Tuning a minibinder against a DUF6876 domain-containing protein

The target is a DUF6876 domain-containing protein, or possibly one domain of it: MQQINPETTNPPRLDSTELSTALSQFTGTEHWYRHSLNKRMLYTDGVRYFAKNGGELGAYWLLDKTALEICPLLHRKKQAFGVVSVSVNLDHSADIIVTDGNEQQLLRLDIQFTDLQNGEWRFYLIEEGDHRVMLLLGEY

The starting design is a 67-residue minibinder: ESFFIAFYRYIERLREAGGDESLIEQLEDKFEELASSQGSDMSKETFEKIAKEILKLYSKLHEYLEN

Backbone model:
């Protein structure tokens, strides 16, 4: 993971197991990053790693969907806590399920195609003051 | 299909954030290609090709915004 020479190398594309293993190493965050399209959403070191390493060239589309649609939904429904689960099938179809953390489904979106690695990718959305933080399960 | 059309609405946000105009125009073209095929027999293979191109352009836009 330490190949950081943008002029001469591309990072290797991680498979599902490699990505999952790398994400498990995040148990907290040193920095909070502000989402570029919704400044009221922050995300952690682990989520940023996911955004850069999910799929072939990154998974910022998920952060954008989260910031622009899921976070406002949680706010309208007065949910201080949310769980985003992305389940990716081998045929590249997927779904996003958002819950309140108590088994109540708040949203389901079907994805006809994604290049995100197959498996389940889960995130917490936690209200903190005037912001909502997107973080990995291990960073909670 | 409806999942991808939602991202078309984010284009104005991407432009306001300073996204590369050439990449935005390419992304708009791909969404127009996807939308024009909604009323015709679009194969799964053709849809997935367009969707891959949309996702790659979207990722490049975010790399540009970070720089």
């Amino acid at each position: 993971m330490q190949q950081i020479n943008p002029e001469t190398t591309n990072p290797p594309r991680l498979d599902s197991t490699e990505l999952s293993t790398a994400l498990s190493q995040f148990t907290g965050t040193e920095h909070w990053y502000r989402h570029s399209l919704n400044k009221r959403m922050l995300y952690t070191d682990g989520v940023r790693y996911f955004a850069k390493n999910g799929g072939e060239l990154g998974a910022y589309w998920l952060l954008d969907k989260t910031a622009l649609e899921i976070c406002p939904l949680l706010h309208r429904k007065k949910q201080a806590f949310g769980v985003v689960s992305v389940s990716v099938n081998l045929d590249h179809s997927a779904d996003i399920i958002v819950t309140d953390g108590n088994e109540q489904q708040l949203l389901r979106l079907d994805i006809q195609f994604t290049d995100l690695q197959n498996g389940e990718w889960r995130f917490y959305l936690i209200e903190e003051g005037d912001h909502r933080v997107m973080l990995l399960l291990g960073e909670y | 299909e409806s999942f991808f059309i939602a991202f078309y609405r984010y284009i104005e946000r991407l432009r306001e954030a300073g996204g590369d105009e050439s990449l935005i125009e390419q992304l708009e073209d791909k969404f127009e290609e996807l939308a024009s095929s909604q009323g015709s027999d679009m194969s799964k293979e053709t849809f997935e090709k367009i969707a891959k191109e949309i996702l790659k352009l979207y990722s490049k836009l975010h790399e540009y915004l970070e720089n």

The target site offers aromatic surfaces at Tyr60, Trp61 and Phe113, loop leucines at Leu37 and Leu57, and charges including Arg48, Lys52 and Asp64. The binder meets it with helix 1, helix 3 and its N-terminal loop.

Each round makes substitutions in the template, the best binder so far. All structures, gains, losses and neutral results here are computed estimates, not measurements.

Round 1 tries Ser2Tyr, at a loop serine with no lasting target contact. Predicted binding is reduced. The tyrosine rests on target Gln112, but binder Phe3 and Phe7 lose touch with target Lys65, suggesting that the new ring disturbs its neighbours.

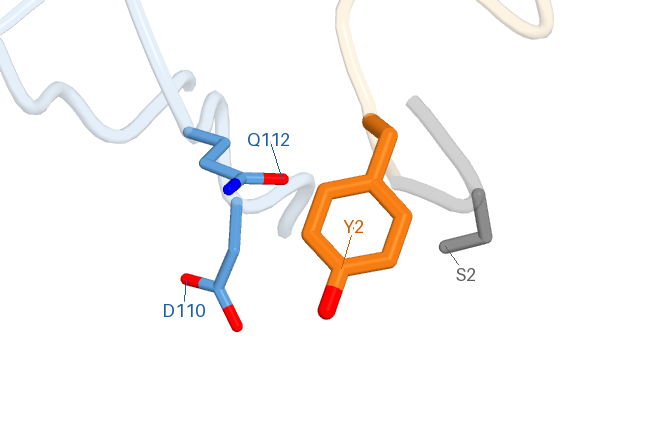
Ser2Tyr, with the old side chain gray, the new one orange, and target Asp110 and Gln112 blue. Here and below, any dashes link polar atoms that lie close in one sampled model; the discussion ignores those that don't recur across predictions.

Round 2 combines Arg13Lys + Lys52Arg + Ser59Thr, whose original residues touch target Leu37, Phe113 and Leu57, respectively. Predicted binding is essentially unchanged. A hydrogen bond to the target backbone disappears at Leu37 and another appears at Leu57, possibly an even trade.

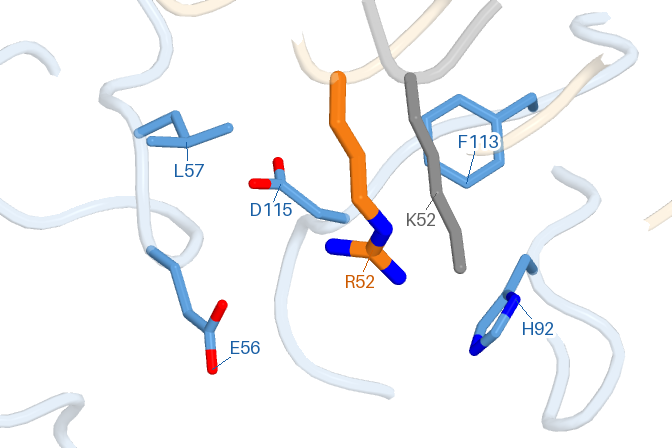
Lys52Arg with target Leu57 and Phe113.

Round 3 tests Glu48Asp + Tyr58Asp + Glu66Arg. Binder Glu48 touches target Phe113, Tyr58 meets target Trp61 and Asp64, and Glu66 pairs with target Lys52. Predicted binding is sharply reduced. The new Asp58 sits near target Asp64, and Arg66 near target Arg48 and Lys52, so charge repulsion at either spot could be responsible.

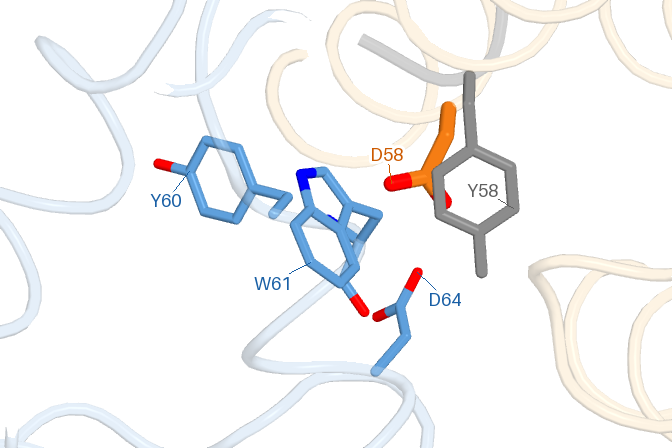
Tyr58Asp with target Tyr60, Trp61 and Asp64.

In round 4, Tyr58Ile replaces the helix 3 tyrosine that lies against target Trp61 and hydrogen-bonds to Asp64. Predicted binding is improved, and this becomes the template. The isoleucine nestles against target Tyr60 and Trp61, while binder Tyr10 picks up a hydrogen bond to target Asp64. A compact hydrophobic side chain probably suits these two rings better than tyrosine or aspartate does.

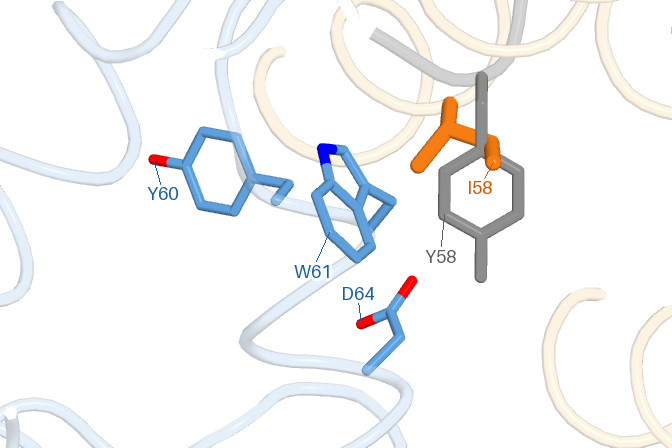
Tyr58Ile with target Tyr60, Trp61 and Asp64.

Round 5 brings Tyr10Lys + Lys56Met + His62Trp. Binder Tyr10 and His62 both hydrogen-bond to target Asp64, and Lys56 touches target Leu57. Predicted binding is greatly reduced, and the binder cannot be placed reliably. Replacing both partners of Asp64 is a plausible cause, though no single substitution can be blamed.

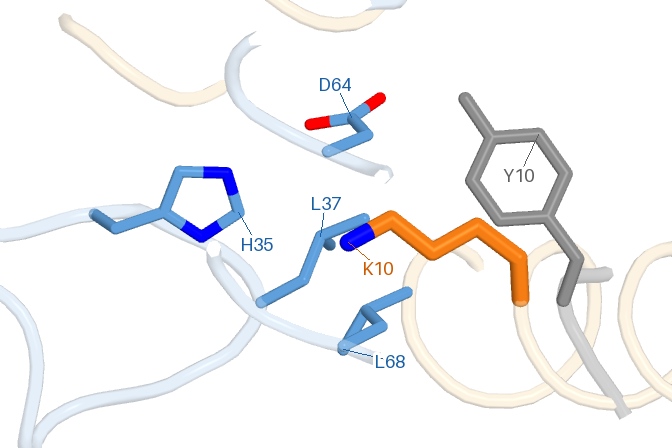
Tyr10Lys, overlaid on the earlier pose, with target Leu37, Asp64 and Leu68.

Round 6 makes Glu66Phe near the end of helix 3, where the glutamate forms salt bridges with target Arg48 and Lys52 and a hydrogen bond with Tyr60. The substitution reduces predicted binding. Phenylalanine leans on Tyr60, but that contact apparently cannot repay the loss of charge pairing and a hydrogen bond.

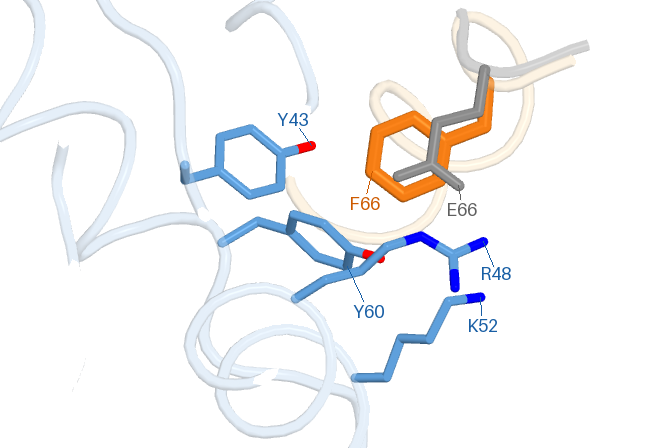
Glu66Phe with target Arg48, Lys52 and Tyr60.

Round 7 tries Arg13Tyr + Lys44Leu + Leu55Ala. Binder Arg13 bonds to the backbone of target Leu37, Lys44 grazes target Asp91, and Leu55 sits among target Leu57, Trp61 and Phe113. A large reduction in predicted binding follows. The binder shifts, bringing Tyr13 to target Asn5 and Leu44 to target Arg40, while Ala55 has no regular partner. Losing contacts on both helices may unseat it.

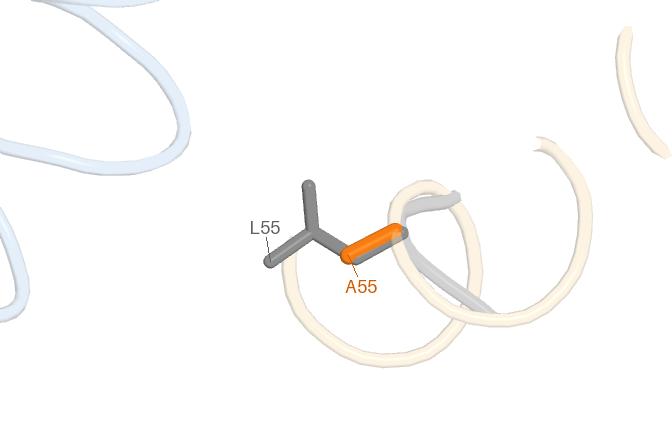
Leu55Ala, with the old binder overlaid on the new pose and no target residue near enough to draw.

Round 8, Lys56Ala, shortens a lysine that touches target Leu57. Predicted binding stays about the same. Alanine still reaches Leu57, so the long charged chain seems dispensable.

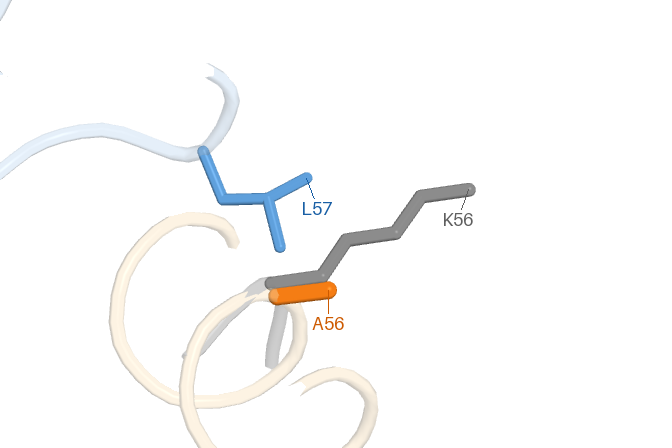
Lys56Ala with target Leu57.

Round 9 takes Leu55Ala alone, trimming the side chain that meets target Leu57, Trp61 and Phe113. Predicted binding is about unchanged. Alanine only brushes target Gly58 and Trp61, but a new salt bridge from binder Lys52 to target Glu56 may compensate. This substitution alone therefore does not explain round 7.

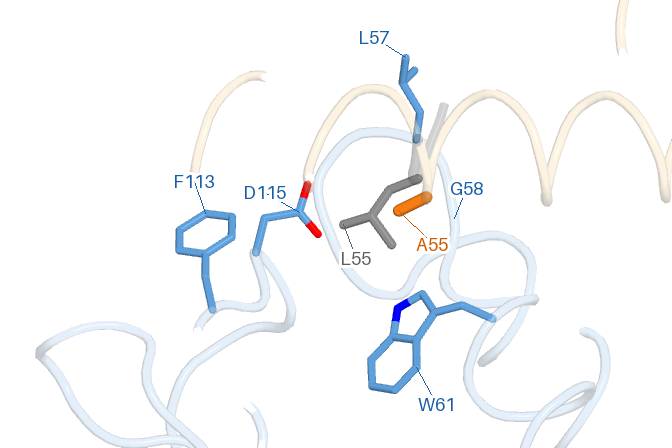
Leu55Ala with target Leu57, Trp61 and Phe113.

Round 10 combines Glu1Gln + Phe7Pro + Leu55Ile. Binder Glu1 and Phe7 have no consistent target contact in this template, while Leu55 meets target Leu57, Trp61 and Phe113. The combination improves predicted binding, and all three substitutions join the template. Gln1 makes a backbone hydrogen bond to target Gln112, Ile55 keeps leucine's partners, and Pro7 stays off the target. Proline might reshape the start of helix 1, but the credit cannot be divided.

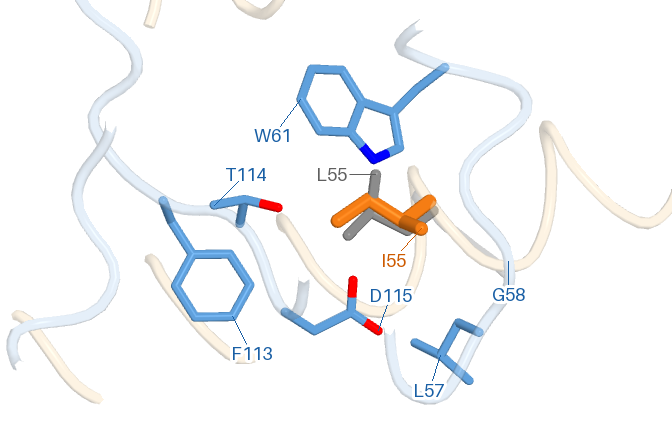
Leu55Ile with target Leu57, Trp61 and Phe113.

Round 11 tests Ser37Gly in helix 2, where serine has no regular target partner. Predicted binding holds level. Glycine finds no partner either, which likely explains the result.

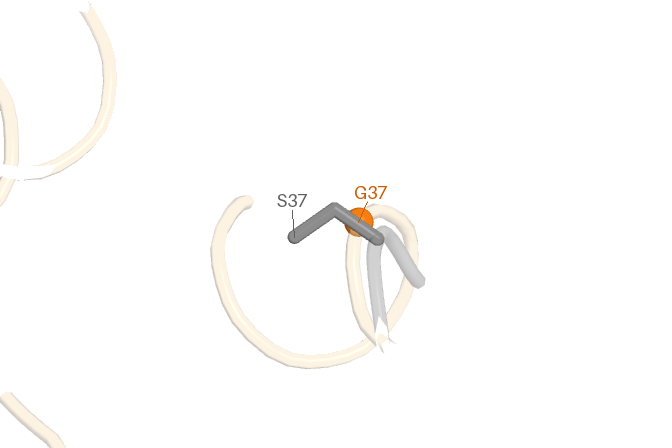
Ser37Gly, with no target residue near enough to draw.

Round 12 isolates Lys52Arg, at a binder lysine lying across target Leu57 and Phe113. There is no clear change in predicted binding. Arginine keeps both contacts and adds a salt bridge to target Glu56, perhaps worth little because water competes for both charges.

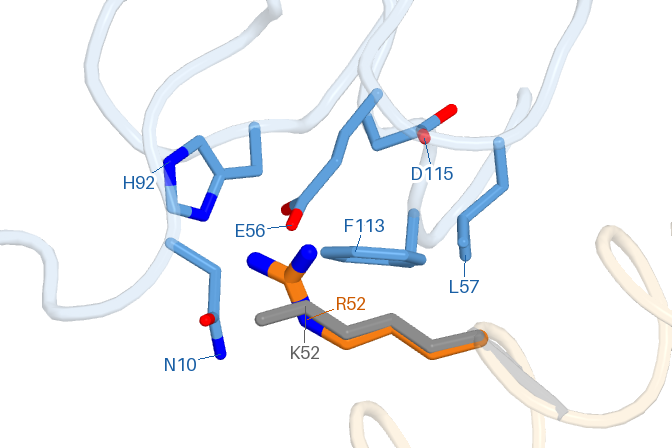
Lys52Arg with target Glu56, Leu57 and Phe113.

In round 13, Ser59Thr alters a serine that hydrogen-bonds to the backbone of target Leu57. Predicted binding is effectively unchanged. Threonine makes the same bond, so either hydroxyl appears to serve.

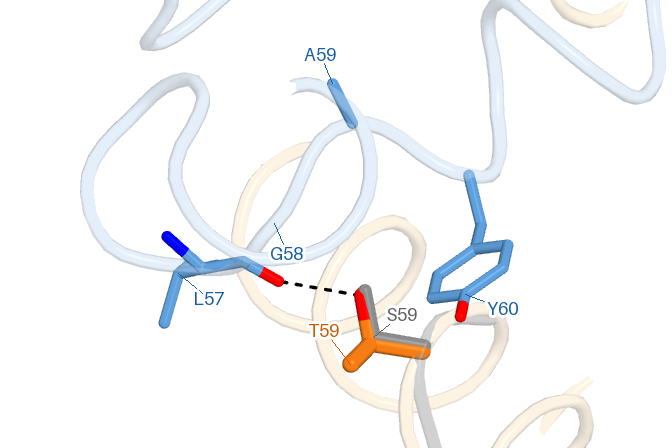
Ser59Thr with target Leu57 and Tyr60.

Round 14 makes Ile24Val, at a helix 2 residue without persistent target contact. This leaves predicted binding much as it was. Valine also stays clear of the target, and the fold presumably tolerates one less methyl group.

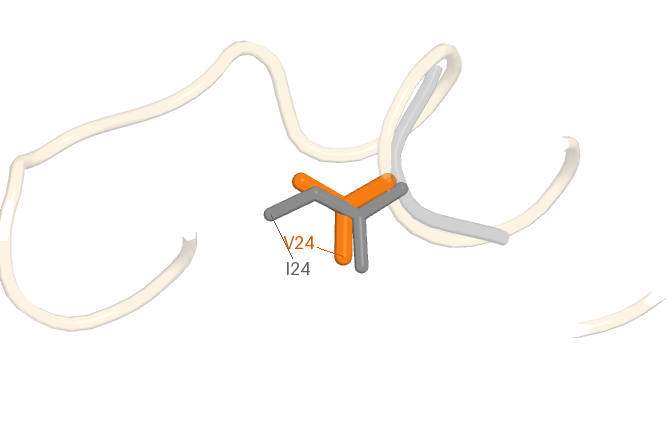
Ile24Val, with no target residue in drawing range.

Round 15, Glu48Lys, reverses the charge of a residue resting on target Phe113. The predicted effect on binding is neutral. Lysine touches the same ring, suggesting that this contact uses the side chain's carbon stem and ignores its charge.

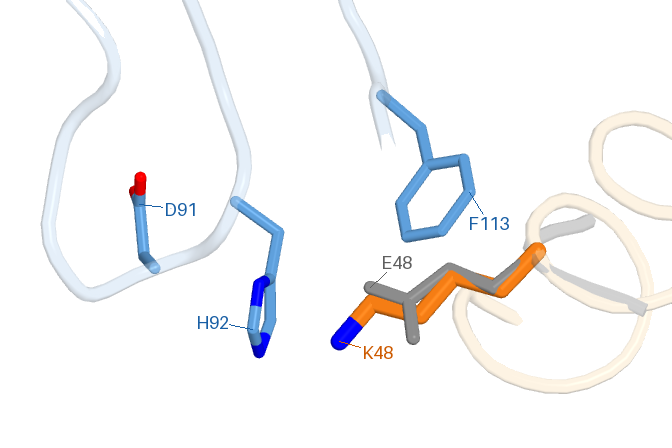
Glu48Lys with target Asp91, His92 and Phe113.

Round 16 tries Phe4Met + Leu14Gln + Lys56Arg. Binder Phe4 now lies against target Trp61, Lys65 and Ile111, with a backbone hydrogen bond to Lys65. Binder Leu14 touches target Leu37, and Lys56 touches target Leu57. Predicted binding remains similar. Methionine only skims the target, while Gln14 and Arg56 keep their predecessors' partners, which may be enough.

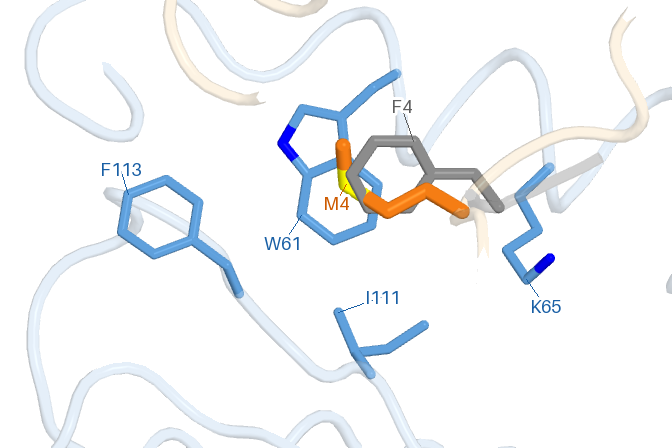
Phe4Met with target Trp61, Lys65 and Ile111.

Round 17, Phe4Lys, puts a charge in place of that same ring beside target Trp61, Lys65 and Ile111. Predicted binding is again about unchanged. Lysine instead meets target Leu109 and makes a backbone hydrogen bond to target Glu69, so the loop seems able to find alternative contacts.

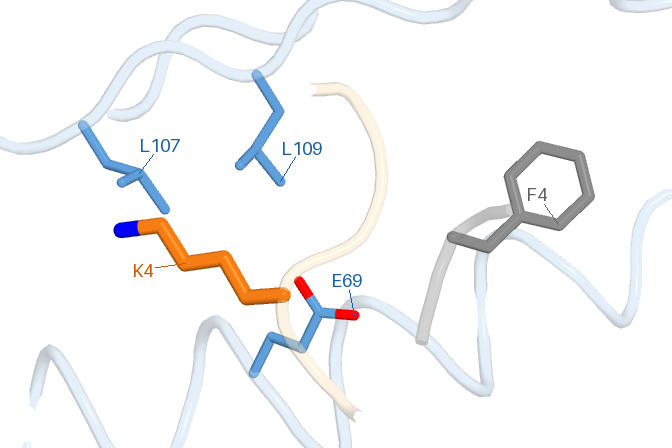
Phe4Lys, with the old binder overlaid on the new pose, beside target Glu69 and Leu109.

Round 18 combines Phe4Leu + Ile55Gly + His62Val. Binder Phe4 and Ile55 both touch target Trp61, while His62 rests on target Tyr60 and hydrogen-bonds to Asp64. Predicted binding is severely reduced, and no trustworthy arrangement emerges. Valine cannot supply histidine's hydrogen bond, and glycine removes packing and can weaken a helix, so either could contribute.

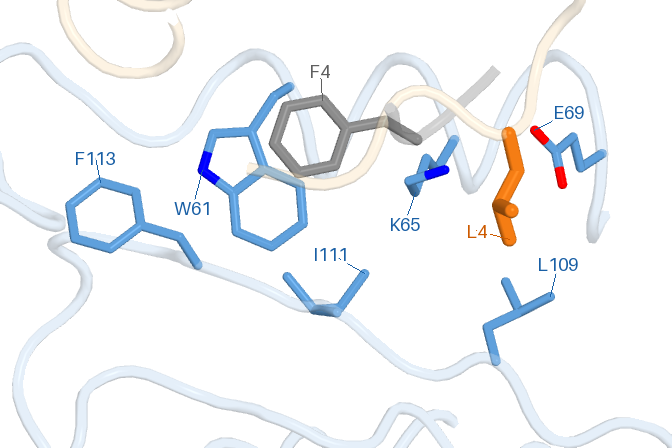
Phe4Leu with target Trp61, Lys65 and Ile111.

Round 19 tests Phe4Met + Ile55Trp + His62Tyr, replacing the same partners of target Trp61, Tyr60 and Asp64. Predicted binding is strongly reduced. Tyr62 keeps histidine's contacts, including the hydrogen bond, and Met4 makes only glancing contact. Trp55 touches target Trp61 but not Leu57 or Phe113, and binder Ile58 loses its hold on Trp61. The larger rings may crowd helix 3 out of its close fit.

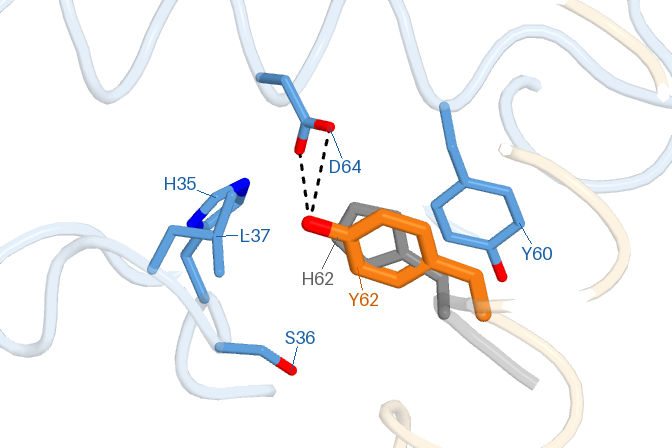
His62Tyr with target Ser36, Tyr60 and Asp64.

The best design is the round 10 template, carrying Glu1Gln + Phe7Pro + Leu55Ile + Tyr58Ile, and its predicted binding is greatly improved over the start.

Its sequence is: QSFFIAPYRYIERLREAGGDESLIEQLEDKFEELASSQGSDMSKETFEKIAKEIIKLISKLHEYLEN

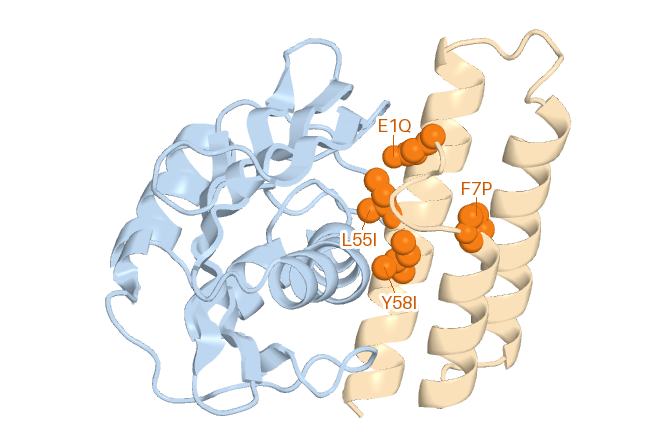
The final complex, with the target pale blue, the binder pale orange and the side chains that differ from the start as orange spheres.

For this target, the predictions favor compact hydrophobic side chains on helix 3: isoleucine at binder position 58 against target Tyr60 and Trp61, and an aliphatic residue at 55 facing target Leu57, Trp61 and Phe113. Around them, they favor binder Tyr10 and His62 as hydrogen-bond partners for target Asp64, a small hydroxyl at 59, and glutamate at 66 for target Arg48 and Lys52. The evidence is cleanest at 58 and 66, since positions 10 and 62, like the retained Gln1 and Pro7, change only in combinations.

Binder positions 4, 48 and 56 tolerate varied chemistry. The predictions argue against tyrosine at 2, losing the acid at 66, or placing like charges beside the target's charged residues. More tentatively, they also disfavor glycine or tryptophan at 55 and replacing Tyr10 or His62.